Substitutions in a minibinder against a DinB-like protein

The target is a DinB-like domain-containing protein from an unclassified Flavihumibacter.

Target sequence: MKEVQRLKLRMQEMYDGEPWLDVSLLPVLRQVPACLAAKKLRPDRNSIWEIVNHLAAWKEAVLRRLTVGKETSPEHNFFLPVENKSDASWEASLKALEQAHKKWMMFLEGMEDKDLDKIYYGNRSWHYHIEGLIQHDAYHLGQIVLLTKLIPADNQI

Starting binder: SLSDFSEEEKDALRNLILKYVVNGGFSDDDENPKEDFRSFLESEKDDPEYKKQVDFLESALDDDDFFDDDFDDDLSGNEKLVMKFYRRFFN

Every structure and every effect on binding described here is computed, not measured.

The first mutant, G24N+E79D+Y86Q, is a large predicted loss for binding against the starting design, our initial reference. In that reference, E79 and Y86 on binder helix 4 both engage target M106: E79 packs against it, while Y86 hydrogen-bonds to its backbone and lies over target E109 and G110. Binder G24, in a loop, only grazes target K103. The mutant cannot be placed reliably on the target. Losing the aromatic ring is a plausible cause, but the substitutions cannot be separated, and none is kept.

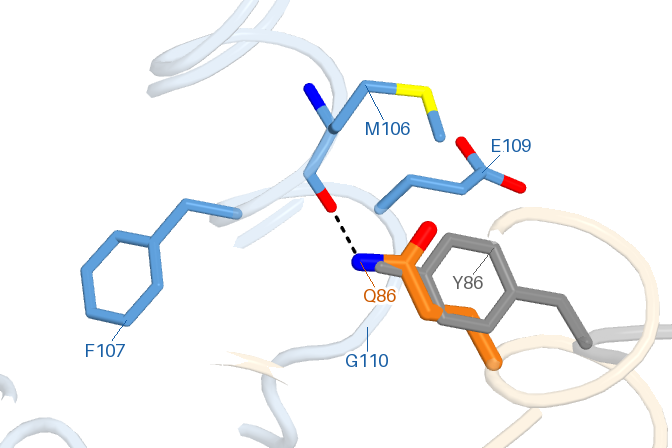
Binder Y86Q beside target M106, F107, E109 and G110, with the old side chain in gray, the new one in orange and target residues in blue. Here and below, any dashes link polar atoms that lie close in one sampled model; the discussion ignores those that don't recur across predictions.

Introducing R14K+L18M+V22Y into binder helix 1 lowers the predicted affinity. In the reference, R14 forms a salt bridge with target D115 and a hydrogen bond to the backbone of target G110. Binder L18 covers target F107 and G110, and binder V22 nestles among target L63, R64, T67 and F107. Tyrosine may be too bulky there, and lysine may not reproduce arginine's bonding geometry, but the mutant's pose is too uncertain to tell. The reference stands.

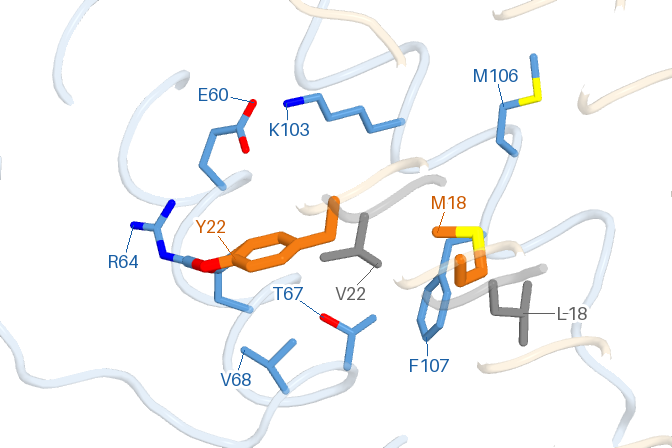
Binder V22Y and L18M, with target residues including R64, T67, K103 and F107.

The N23V mutant is predicted to associate with the target more readily than the reference. Neither side chain at this helix 1 position makes a persistent target contact, so the contacts do not explain the gain. N23V is carried forward.

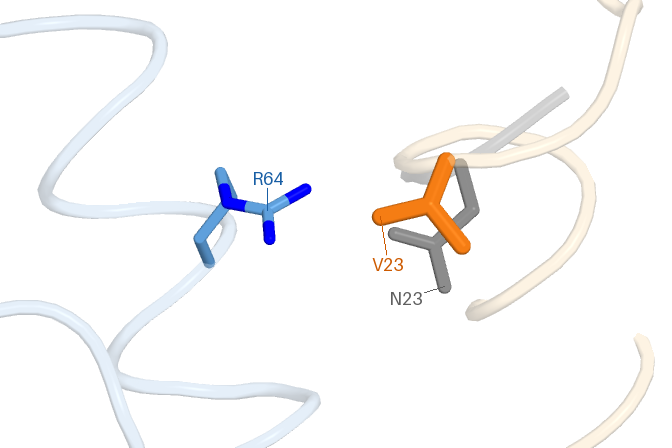
Binder N23V with target R64.

Once E7D+V22A is made, the binder is expected to grip the target far more tightly. Both positions are on helix 1, but residue 7 has no lasting target contact before or after. A22 retains the valine's packing against target L63 and T67, while in this model it gives up target R64 and F107 and the backbone hydrogen bond to target K103. Elsewhere, binder N15 gains a hydrogen bond to target K118. A smaller side chain may let the helix seat better, although V22A is not tested alone. Both substitutions join the reference.

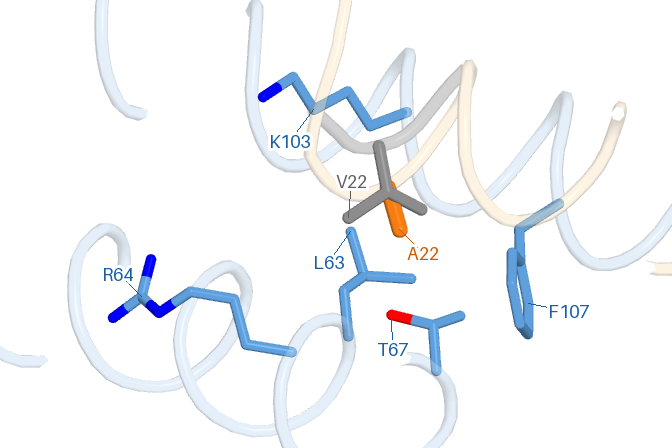
Binder V22A among target L63, R64, T67, K103 and F107.

G25P+Y86F amounts to a major setback in predicted binding. Binder loop position 25 makes no regular contact as either glycine or proline. F86 still rests on target G110, which binder R14 now packs against too, but it loses the hydrogen bond to target M106 and the packing on M106 and E109. The missing hydroxyl could account for this, as could proline's constraint on the loop. Both are dropped.

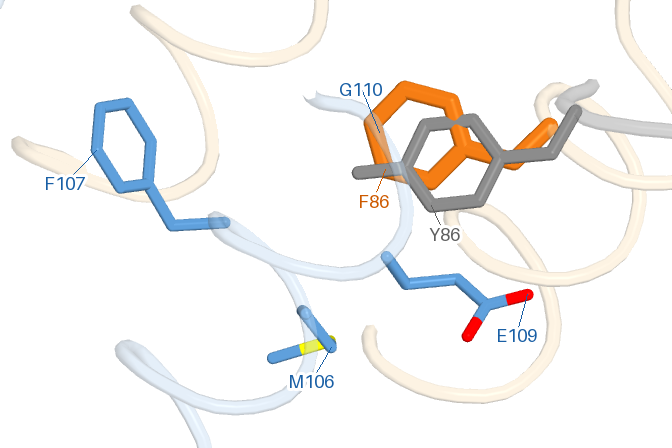
Binder Y86F beside target M106, F107, E109 and G110.

Following L18I+Y86W, the modelled complex is much less stable, and the reference is unchanged. Binder L18 and Y86 normally converge on target G110, where the absence of a side chain allows a close approach to the target helix. A β-branched isoleucine or a larger indole might spoil that fit, but there is no trustworthy pose in which to check.

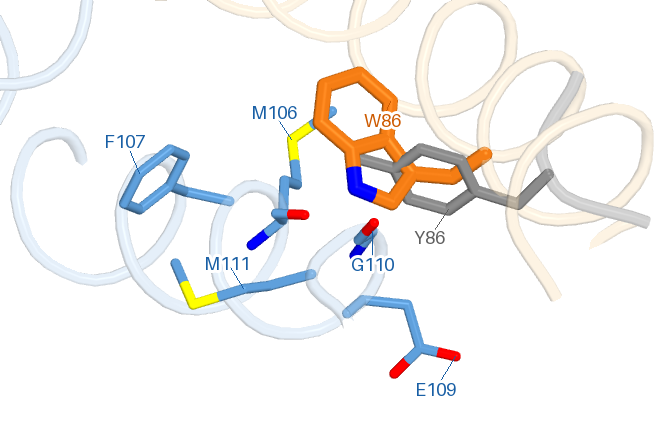
Binder Y86W with target M106, F107, E109, G110 and M111.

L18D on its own is a severe loss for predicted binding and is discarded. The leucine lies against target F107 and G110, whereas the aspartate mutant has no well-defined binding mode. The likely reason is that a short, charged side chain gives up hydrophobic packing and is costly to strip of water beside a phenyl ring.

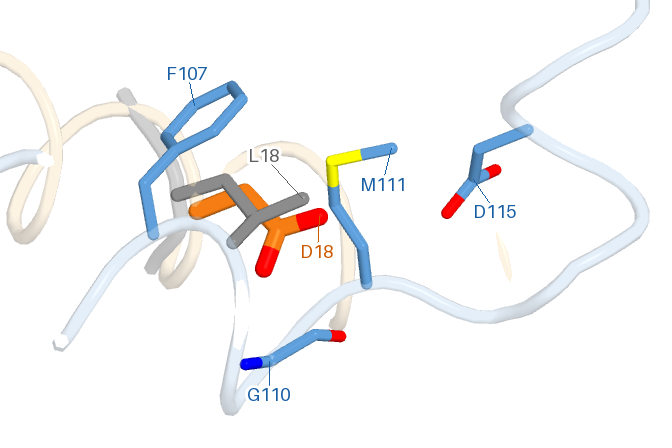
Binder L18D, laid onto the reference pose, with target F107, G110, M111 and D115.

Putting S43E into binder helix 2 raises the predicted affinity. Neither serine nor glutamate engages the target steadily. The new contacts appear at binder loop residue D28, which packs against target K102 and makes a backbone hydrogen bond to target Q99, while also approaching the like charge of target E98. The benefit therefore seems indirect, perhaps through the positioning of that loop. This mutant becomes the reference.

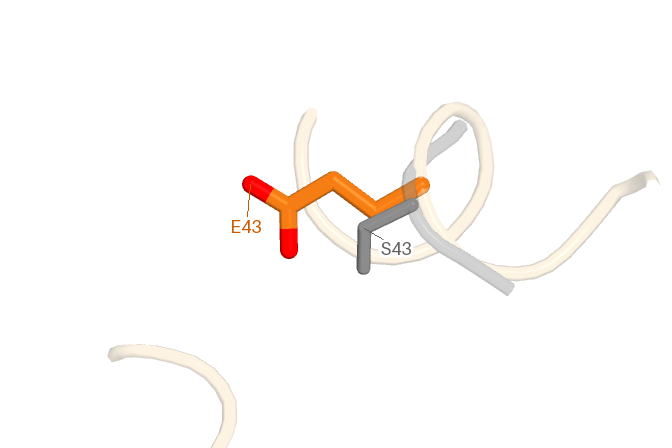
Binder S43E, with no target residue near enough to be drawn.

The S3E mutant is predicted to associate less readily than this reference. Position 3, in the binder's N-terminal loop, has no consistent target contact in either form, yet binder D28 loses its hydrogen bond to target Q99 and its packing on target K102. How the change reaches D28 is unclear, and the mutant is set aside.

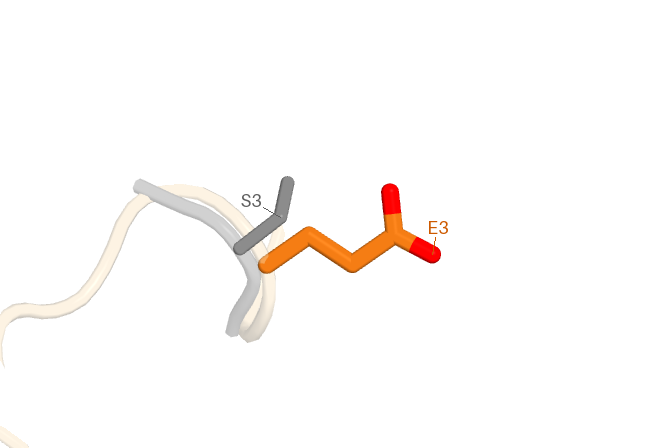
Binder S3E, with no target residue within drawing distance.

With E44Y+F71V+V82I in place, the binder is expected to hold the target far more loosely. On helix 2, Y44 just brushes target V68, where the glutamate had no steady contact. Loop position 71 stays uninvolved, and I82 on helix 4 packs against target M106 as the valine did. Binder K19 gains a hydrogen bond to the backbone of target T67, but binder A22 loses target F107, and binder D28 loses its bond to target Q99 and draws away from E98. This suggests a shift across the interface that cannot be pinned on any one substitution. None is retained.

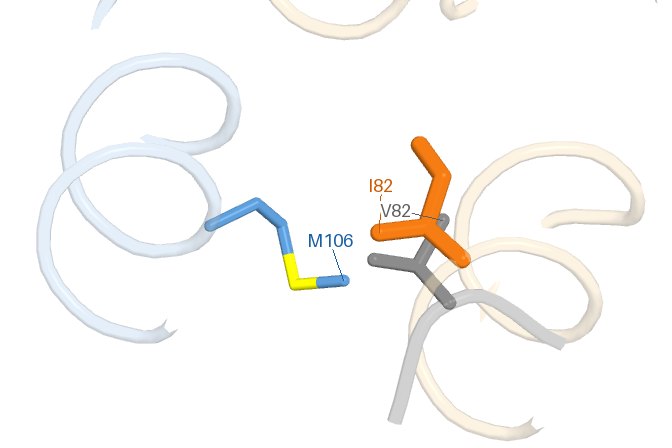
Binder V82I with target M106.

The computed verdict on D28E+Y86F is a large setback, so the reference stays. Binder D28 forms salt bridges with target K95 and K102, and glutamate keeps the charge but carries it farther out. Phenylalanine again removes the hydroxyl that bonds to target M106. With no dependable pose for the mutant, the effect of the longer acid itself remains open.

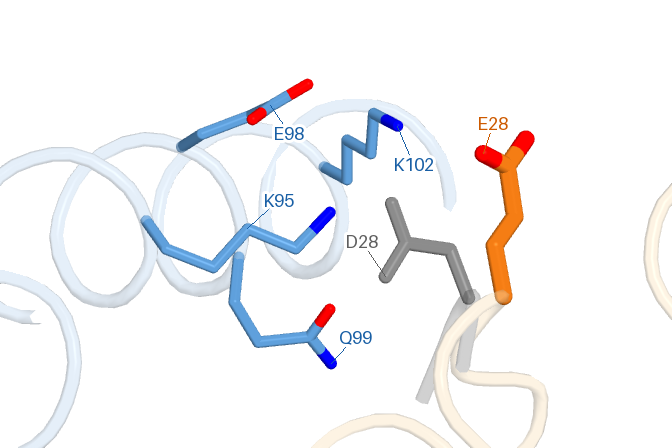
Binder D28E, superposed on the reference pose, with target K95, E98, Q99 and K102.

After R14Q+N15Y+A22V on helix 1, the complex is predicted to be far less stable. Glutamine cannot replace the salt bridges that R14 makes with target E112 and D115. Tyrosine adds bulk where N15 only skims target K118, and valine enlarges the side chain facing target L63, T67 and F107. Any of these could contribute, as the mutant's placement is unresolved, and all are left behind.

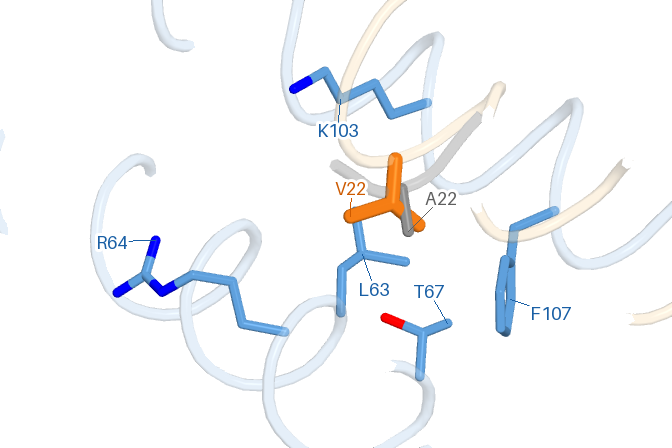
Binder A22V, overlaid on the reference pose, with target L63, R64, T67, K103 and F107.

Y86F alone is a large loss for modelled binding. The ring still lies on target E109 and G110, but both the hydrogen bond and the packing with target M106 disappear. Farther away, binder A22, V23 and D28 lose contacts with target F107, R64 and Q99, respectively. New contacts from binder G24 to target K103 and from binder D28 to target K95 evidently do not compensate. Since only a hydroxyl has been removed, its hydrogen bond probably helps hold the whole binder in register. The tyrosine stays.

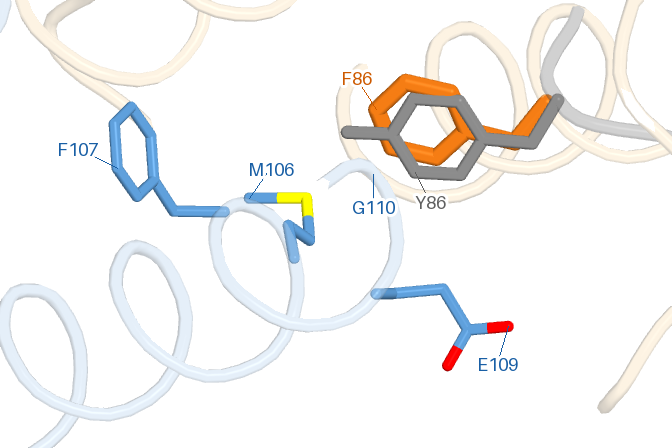
Binder Y86F against target M106, F107, E109 and G110.

Introducing S27G sharply decreases the predicted affinity. This binder loop residue makes only glancing contact with target Q99 either way, but its neighbour D28 loses the hydrogen bond to target Q99, along with its salt bridge and packing with target K102. Glycine may leave the loop too flexible to present the aspartate well. The serine is kept.

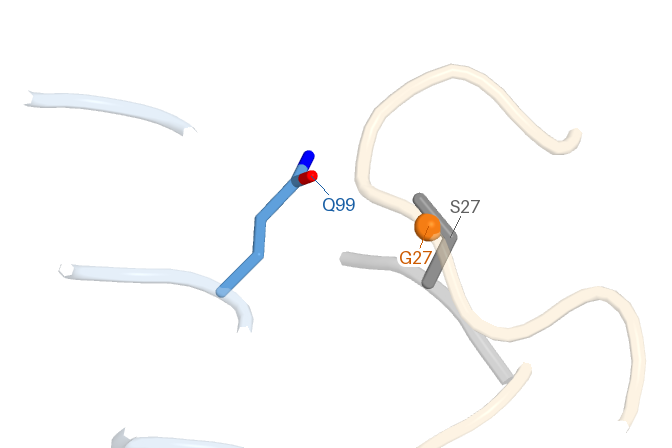
Binder S27G with target Q99.

The S3E+N15M+D73E mutant is predicted to associate more readily than the reference, and is adopted. Binder loop positions 3 and 73 make no sustained target contact before or after. On helix 1, M15 packs against target K118, which the asparagine hardly reached, and methionine is well suited to lying along a lysine's aliphatic stem. That makes N15M a plausible contributor, though it is not isolated. S3E was unfavorable alone, so its cost is either outweighed or different in this setting.

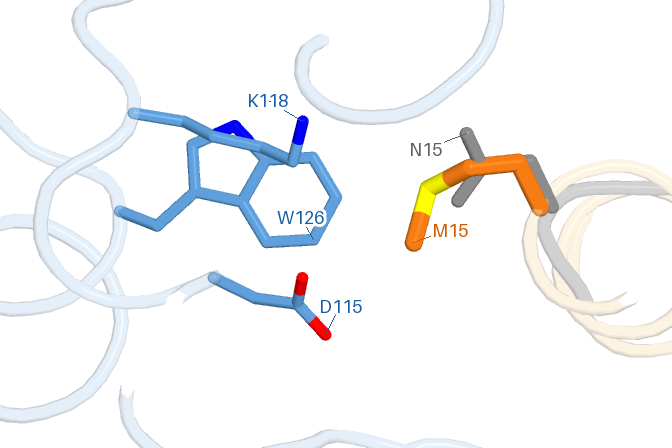
Binder N15M with target D115, K118 and W126.

The best design overall thus carries S3E+E7D+N15M+V22A+N23V+S43E+D73E. Its interface is confidently modelled, and its predicted binding is far better than that of the starting design.

Final binder: SLEDFSDEEKDALRMLILKYVAVGGFSDDDENPKEDFRSFLEEEKDDPEYKKQVDFLESALDDDDFFDDDFDEDLSGNEKLVMKFYRRFFN

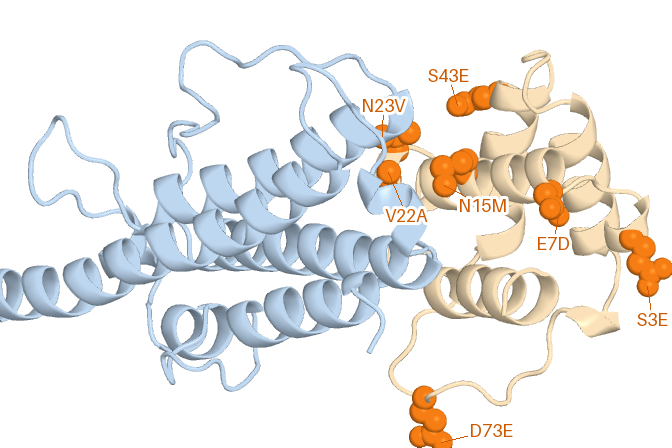
The whole final complex, with the target in pale blue, the binder in pale orange and side chains that differ from the start as orange spheres.

For this target, the predictions favor a close, largely hydrophobic fit around its M106, F107 and G110, supplied by binder L18, V21, F26, V82, M83 and Y86. The clearest preferences are for tyrosine at binder position 86, with its hydroxyl reaching the target backbone, and for nonpolar leucine at 18. With less direct support, they favor a small residue at 22 against target L63 and T67, and methionine at 15 against target K118. Valine is preferred to asparagine at 23, and in the final model it rests on target R64 and V68.

Around that core, the favored design matches charges: binder D11 with target K114, binder R14 with target E112 and D115, binder D28 with target K95 and K102, and binder D29 with target K95. The predictions argue most directly against removing the hydroxyl at binder position 86, placing an acid at 18 or putting glycine at 27. Extra bulk at 22 and replacement of R14 also look unwise, although both are seen only alongside other substitutions.